The binder covers a mostly helical surface on a carrier domain-containing protein from Ancylobacter, where exposed leucine and valine side chains lie among acidic ones.

Target: MLPTHTAVTEWMLQYIASTLELDRSAVALDARFDSYGLDSLEVAVMVGLLEDEFSLEMMEEEKQAVPSIEGIVVALVNGGKVQEG

Starting minibinder: GEEEEEEEEEEEAVRRLLKRLRKLLKKALRFRHRNRKRLSPDAQAKLYSAIVALYLIHRRVKRNADGVSDELAEEAERIYEGAEEVLEEAKAQ

Folding the sequences together gives this model.
């Protein structure tokens, strides 16, 4: 029932790639969002759409994670909202 | 039955609305991202507000997908059209 680590990671990778018109290979899982030039509005909207996509409710601590795909996904796993794997 | 067909048509209409909202939302985000250095503060503020409005209405429609009222659908259309207008004005700068 919980979304998998892989599904959430893939969704965020695809979101950033499509939104910024980047090759998937240009999106590194550990790159900080601001390294792509994403600002706080862009990140807030992406996170909100992630919540809606996977029926998640992120806690403030999870939103304050390292601001990268990997950081968000790890925080969600630690919060019991995403399955390891 | 006829009730099942109407329900499926309504679900499809909601999916189309969400797709339209999401497409414009991403288009507005992409445009703002690409043009952030050249856009006037006024244009940036208008785009910010339009993006927030699109995001919030998309969220409301999605969370009420099993029963989108006429009022909610009309509000979504107004927000969509307003955001389109803001985006077109910003492109003309």
């Amino acid at each position: 029932m919980l979304p998998t680590h892989t599904a959430v990671t893939e969704w965020m990778l695809q979101y950033i790639a499509s939104t910024l018109e980047l090759d998937r290979s240009a999106v590194a899982l550990d790159a900080r969002f601001d390294s792509y030039g994403l600002d706080s509005l862009e990140v807030a909207v992406m996170v909100g759409l992630l919540e809606d996509e996977f029926s998640l409710e992120m806690m403030e601590e999870e939103k304050q994670a390292v601001p990268s795909i990997e950081g968000i996904v790890v925080a969600l796993v630690n919060g019991g909202k995403v399955q390891e794997g | 039955g006829e009730e099942e067909e109407e329900e499926e048509e309504e679900e499809e209409a909601v999916r189309r609305l969400l797709k339209r909202l999401r497409k414009l939302l991403k288009k507005a985000l992409r445009f703002r991202h690409r043009n952030r250095k050249r856009l006037s503060p006024d244009a940036q503020a208008k785009l910010y507000s339009a993006i927030v409005a699109l995001y919030l209405i998309h969220r409301r429609v999605k969370r009420n997908a099993d029963g989108v009222s006429d009022e909610l659908a009309e509000e979504a259309e107004r927000i969509y059209e307003g955001a389109e207008e803001v985006l077109e004005e910003a492109k003309a700068q």

The binder's first helix crosses target S18 to E21 and G37 to E42, while its second runs from target L41 past V45 to D52. All structures and binding outcomes here come from computation, and none has been measured.

## Trial 1: E3L

Binder E3, early in the first helix, makes no lasting target contact. With leucine there, the design ranks about the same. L3 is equally out of reach, and E3 stays.

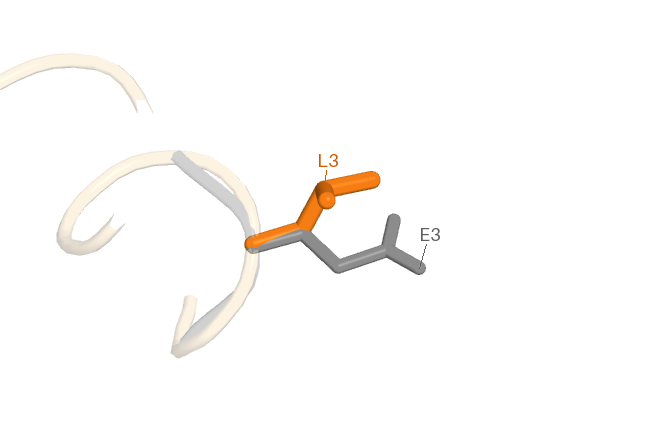
E3L has no target residue close enough to draw; close-ups show old side chains in gray, new ones in orange and target residues in blue. Each close-up shows one of several predicted models, with close polar atoms joined by dashes; the text goes by what most predictions agree on, which may be fewer bonds.

## Trial 2: L29P/H33F

In the first helix, L29 rests against target E42, while H33 hydrogen bonds to E42 and touches L20 and G37. The double mutant ranks far lower and cannot be placed reliably on the target. Proline may disrupt the helix, and phenylalanine cannot make histidine's hydrogen bond, so either could be responsible.

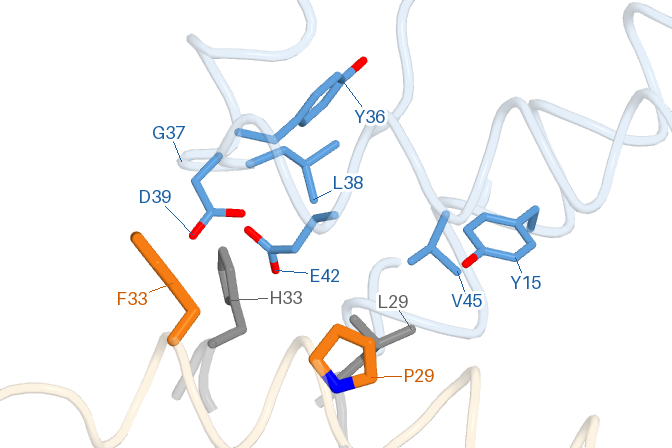
L29P/H33F laid onto the earlier design's pose, near target G37, E42 and V45.

## Trial 3: R36V

Binder R36, on the first helix, only grazes target G37. Predicted affinity rises with valine, making this the best design so far. V36 has no persistent target contact, though binder K26 now meets target T19. The contacts do not clearly explain the gain.

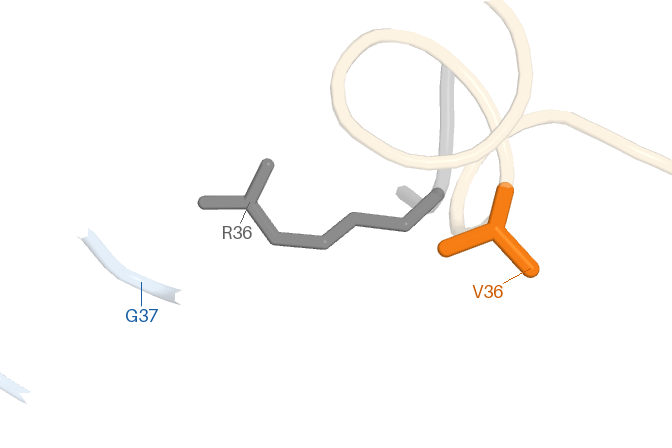
R36V beside target G37.

## Trial 4: R34K

Binder R34 forms a salt bridge with target E21. Lysine leaves the ranking essentially unchanged and is not adopted. It preserves the bridge, suggesting that either positive side chain serves, although binder H33 loses a contact with target L38.

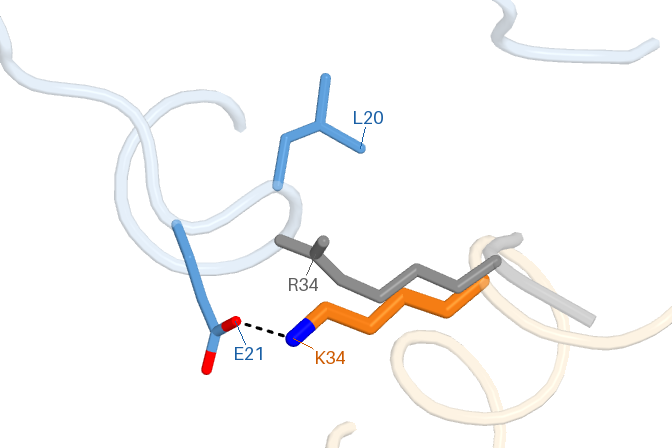
R34K with target L20 and E21.

## Trial 5: R30H/R32F

On the first helix, R30 hydrogen bonds to the backbone of target S18 and T19 and pairs with E21. R32 pairs with target D39 and leans on L41. Replacing both ranks far worse, and the binding mode becomes uncertain. Losing both positive charges beside acidic partners is a plausible cause.

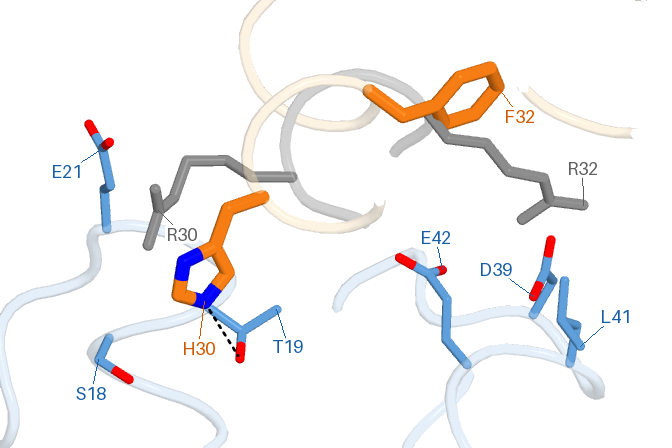
R30H/R32F with target S18, T19, E21, D39 and L41.

## Trial 6: R32A

This mutation alone removes the arginine spanning target D39 and L41. Predicted affinity falls sharply. A32 reaches neither, and binder I51 also loses L41. Binder Y48 picks up a hydrogen bond to D39 and V52 meets L41, but these apparently cannot replace a large side chain at 32.

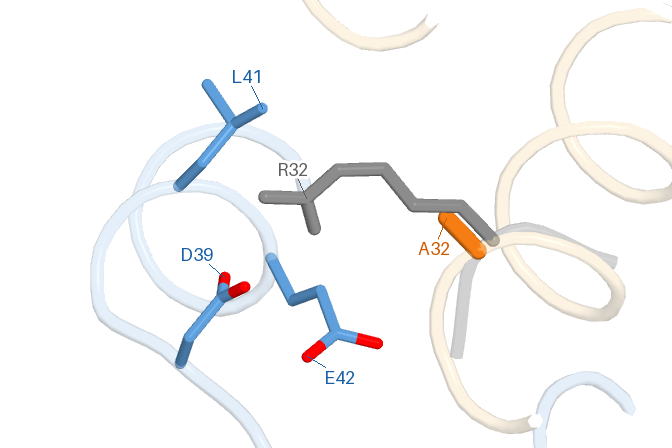
R32A with target D39, L41 and E42.

## Trial 7: R34I/Y55F

Binder R34 pairs with target E21, and Y55, on the second helix, lies over target V45 and G48. The variant ranks much lower. I34 hardly reaches E21, F55 retains only V45, and the binder shifts, loosening its hold on T19 and L41. The lost salt bridge may contribute, but the mutations are not separated here.

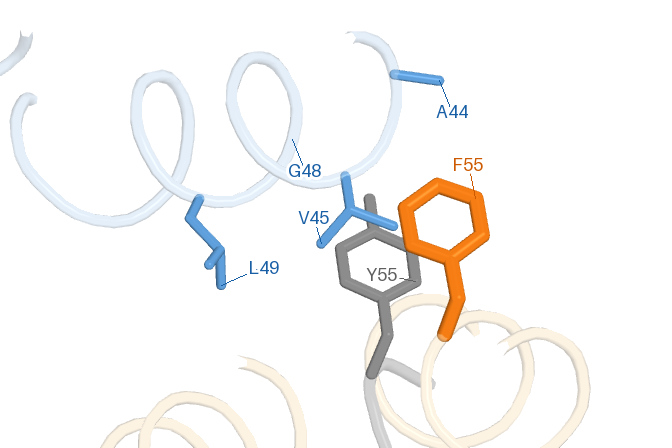
Y55F with target V45, G48 and L49.

## Trial 8: L25E/R30K/R34H

Binder L25 sits at the fringe of target V45 and L49, R30 grips the S18 to E21 stretch, and R34 also pairs with E21. Together the mutations rank far worse, with no dependable placement. A carboxylate beside hydrophobic residues and weaker pairing with E21 are both possible causes.

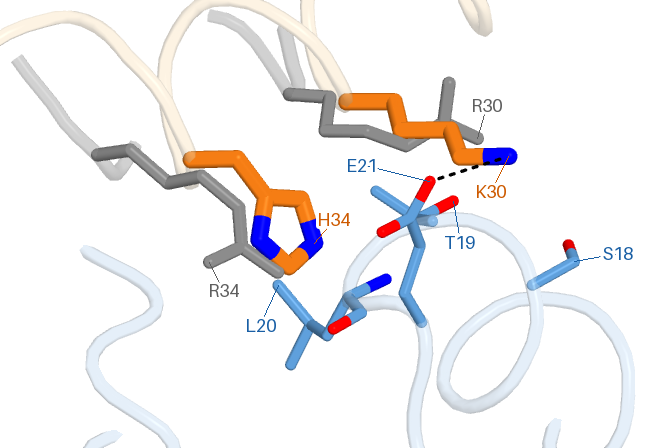
R30K/R34H with target S18, T19, L20 and E21.

## Trial 9: R32Q

Glutamine replaces the binder arginine that contacts target D39 and L41. Predicted affinity drops steeply, and the complex is no longer well defined. Glutamine can donate hydrogen bonds, but it is shorter and uncharged, so polarity alone seems insufficient.

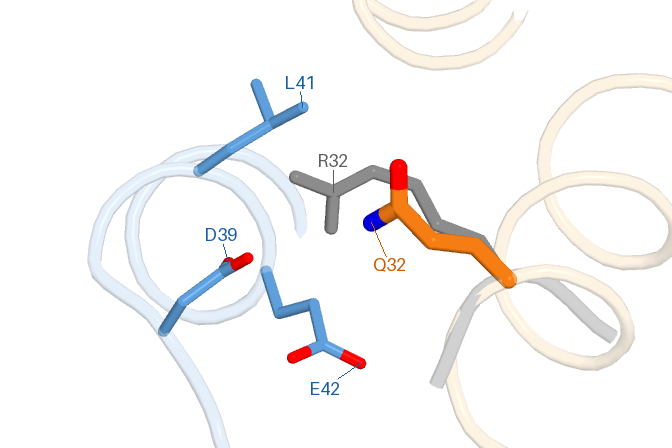
R32Q with target D39, L41 and E42.

## Trial 10: R32Y/R34K/K62H

Binder R32 spans target D39 and L41, R34 pairs with E21, and K62, on the second helix, touches D52. This combination ranks higher, and all three mutations carry forward.

Y32 hydrogen bonds to D39 and lays its ring against D39, L41 and E42. K34 keeps the salt bridge and H62 stays against D52. Binder R59 gains a hydrogen bond to the target G48 backbone, while R30 loses its bridge to E21. Tyrosine's broad face and polar tip offer an attractive explanation, especially as R34K alone was neutral, but its contribution is not isolated.

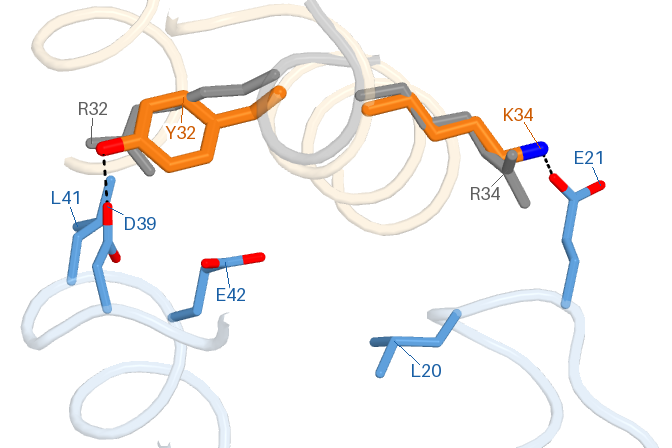
R32Y/R34K with target E21, D39, L41 and E42.

## Trial 11: G67N

Binder G67 lies in a loop, without regular target contact. Asparagine ranks about level. It finds no partner on the target either, and glycine is retained.

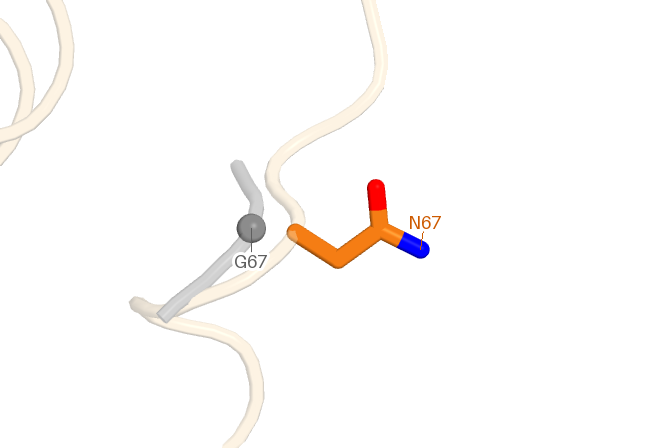
G67N, with no target residue near enough to draw.

## Trial 12: Y55F/R59N

Binder Y55 covers target V45 and G48. A turn further along, R59 bonds to the G48 backbone and forms salt bridges with E51 and D52. Predicted affinity falls. F55 keeps the tyrosine's contacts, whereas N59 merely brushes D52, pointing to the lost arginine as the likelier cause.

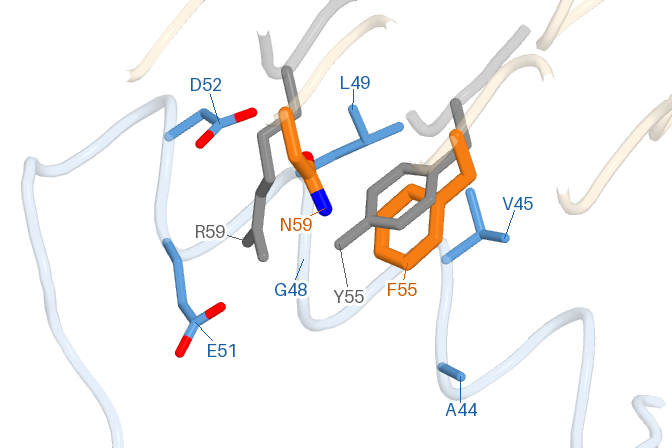
Y55F/R59N with target V45, G48, E51 and D52.

## Trial 13: R30Q/Y55F

Binder R30 now hydrogen bonds to target S18 and touches T19 and E21, while Y55 still covers V45 and G48. The pair ranks better and becomes the best design so far.

Q30 preserves the bond to the S18 backbone and the contacts with T19 and E21, so a positive charge appears dispensable here. F55 extends to L49, a suitable neighbour for a nonpolar ring. Neither mutation can take sole credit, but the result suggests that Y55F was not the main problem in trials 7 and 12.

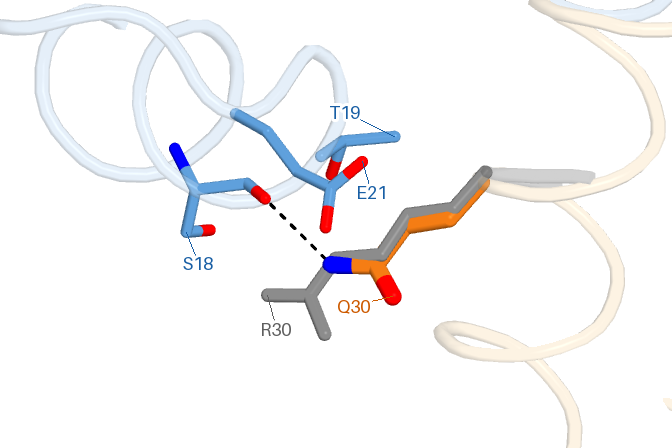
R30Q with target S18, T19 and E21.

## Trial 14: Q30D

Binder Q30 bonds to the target S18 backbone and rests against T19 and E21. Aspartate ranks far lower. It gives up the hydrogen bond and puts a negative charge near E21, probably causing repulsion. Binder H33 also loses its bond to the target Y36 backbone and its contact with L38.

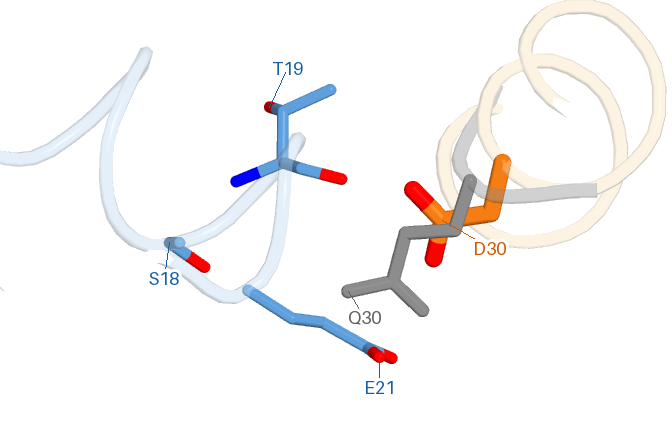
Q30D with target S18, T19 and E21.

## Trial 15: K26R/H33A/R59K

Binder K26 hydrogen bonds to target S18. H33 nestles among target L20, G37 and L38, bonding to E42 and the Y36 backbone, and R59 engages G48, E51 and D52. Predicted affinity falls heavily, and no convincing arrangement emerges. H33A is the most drastic change and the natural suspect, though the other two may contribute.

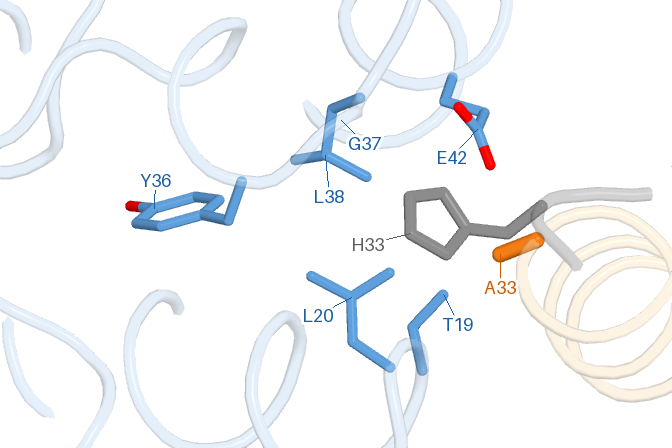
H33A with target L20, Y36, G37, L38 and E42.

## Trial 16: I51Y

Binder I51, on the second helix, sits against target L41. With tyrosine, the design ranks much worse. Y51 touches both L41 and V45, but binder Y32 loses L41 and H33 no longer rests against E42. The larger ring probably crowds the interface at its neighbours' expense.

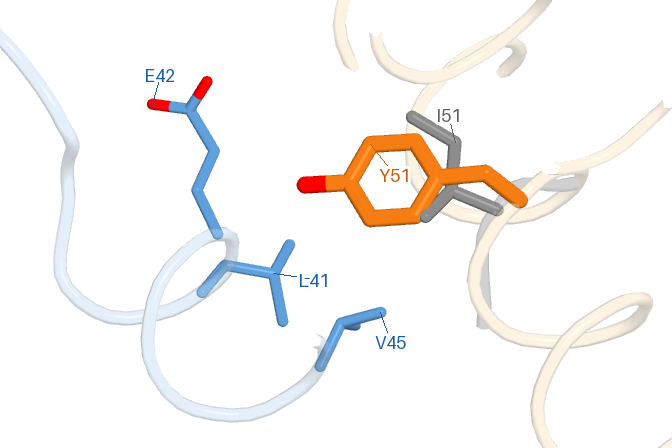
I51Y with target L41, E42 and V45.

## Trial 17: L25N/Q30R/F55M

Binder L25 meets target L49, Q30 holds the S18 backbone, and F55 covers V45, G48 and L49. The triple mutant ranks far lower. R30 reproduces glutamine's contacts, but N25 only skims V45 and M55 keeps V45 alone. Binder H58 now reaches target L49 and D52, and L29 meets V45, while R63 loses its salt bridge to D52. Poorer hydrophobic coverage from positions 25 and 55 is the likely cost.

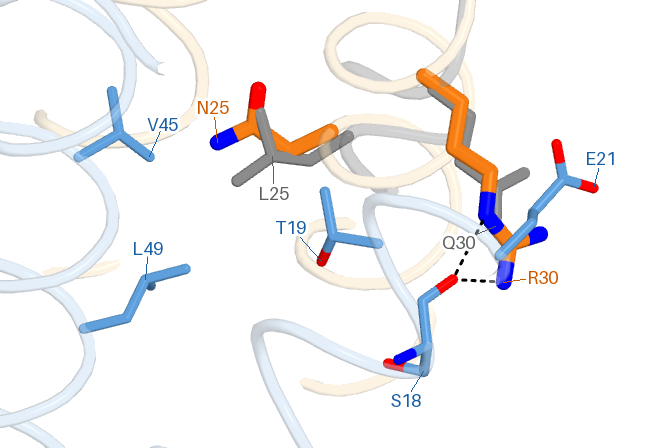
L25N/Q30R with target S18, T19, E21, V45 and L49.

## Trial 18: Y32W

Binder Y32 hydrogen bonds to target D39 and lies against L41 and E42. Predicted affinity holds steady with tryptophan, so tyrosine stays. W32 makes the same contacts, and binder L25 adds one with target V45. A large ring with a hydrogen bond donor seems to suffice in either form.

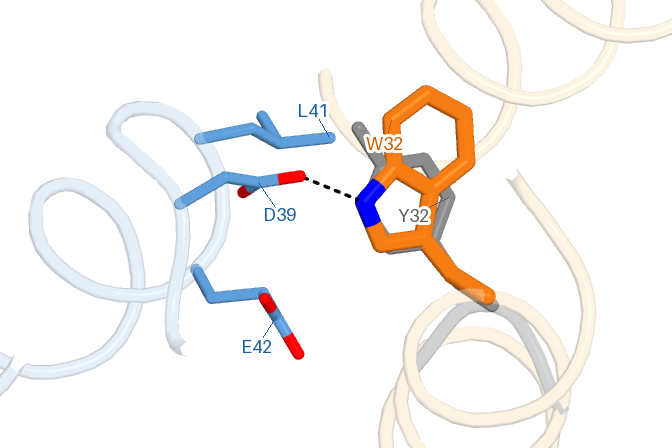
Y32W with target D39, L41 and E42.

## Trial 19: Y48E/F55H

Binder Y48 touches target L41, and F55 spans V45, G48 and L49. The variant ranks about the same and is not kept. E48 still reaches L41, despite bringing a like charge near D39, and H55 covers the same patch as phenylalanine. Binder R59 loses its hydrogen bond to target G48, while R22 gains contact with L49. The preserved packing may explain the tolerance, although the mutations could offset each other.

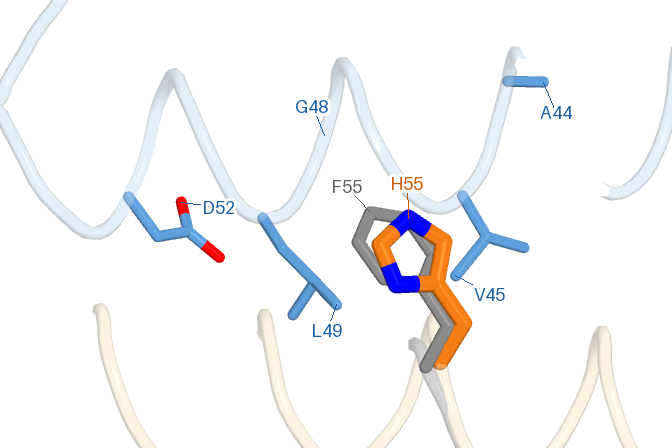
F55H with target V45, G48 and L49.

## What the target wants

The best design overall comes from trial 13 and carries R30Q/R32Y/R34K/R36V/Y55F/K62H. It ranks far higher than the start, with a confidently predicted interface.

Final design: GEEEEEEEEEEEAVRRLLKRLRKLLKKALQFYHKNVKRLSPDAQAKLYSAIVALFLIHRRVHRNADGVSDELAEEAERIYEGAEEVLEEAKAQ

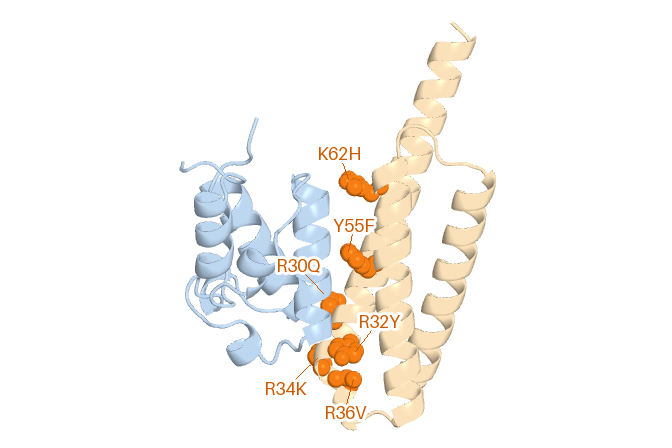
The final complex, with the target in pale blue, the binder in pale orange and side chains that differ from the start as orange spheres.

On the binder's first helix, the predictions favor a large hydrogen bond donor at 32 that reaches both target D39 and L41. Tyrosine and tryptophan rank alike, and arginine also serves. Position 30 suits glutamine or arginine bonded to the target S18 backbone, and 34 suits lysine or arginine opposite E21. H33 is worth keeping for its bonds to target Y36 and E42, although it was never changed alone.

Against the hydrophobic patch of target L41, V45 and L49, the predictions favor leucine at binder 25, isoleucine at 51 and a ring at 55. At the acidic end, R59 pairs with target E51 and D52, supported by H62 and R63. The evidence for 25, 55 and 59 comes from combined mutations.

The clearest things to avoid, going by the predictions, are alanine or glutamine at 32, aspartate at 30 and the bulk of tyrosine at 51. An added contact is of little use if it displaces those its neighbours already make.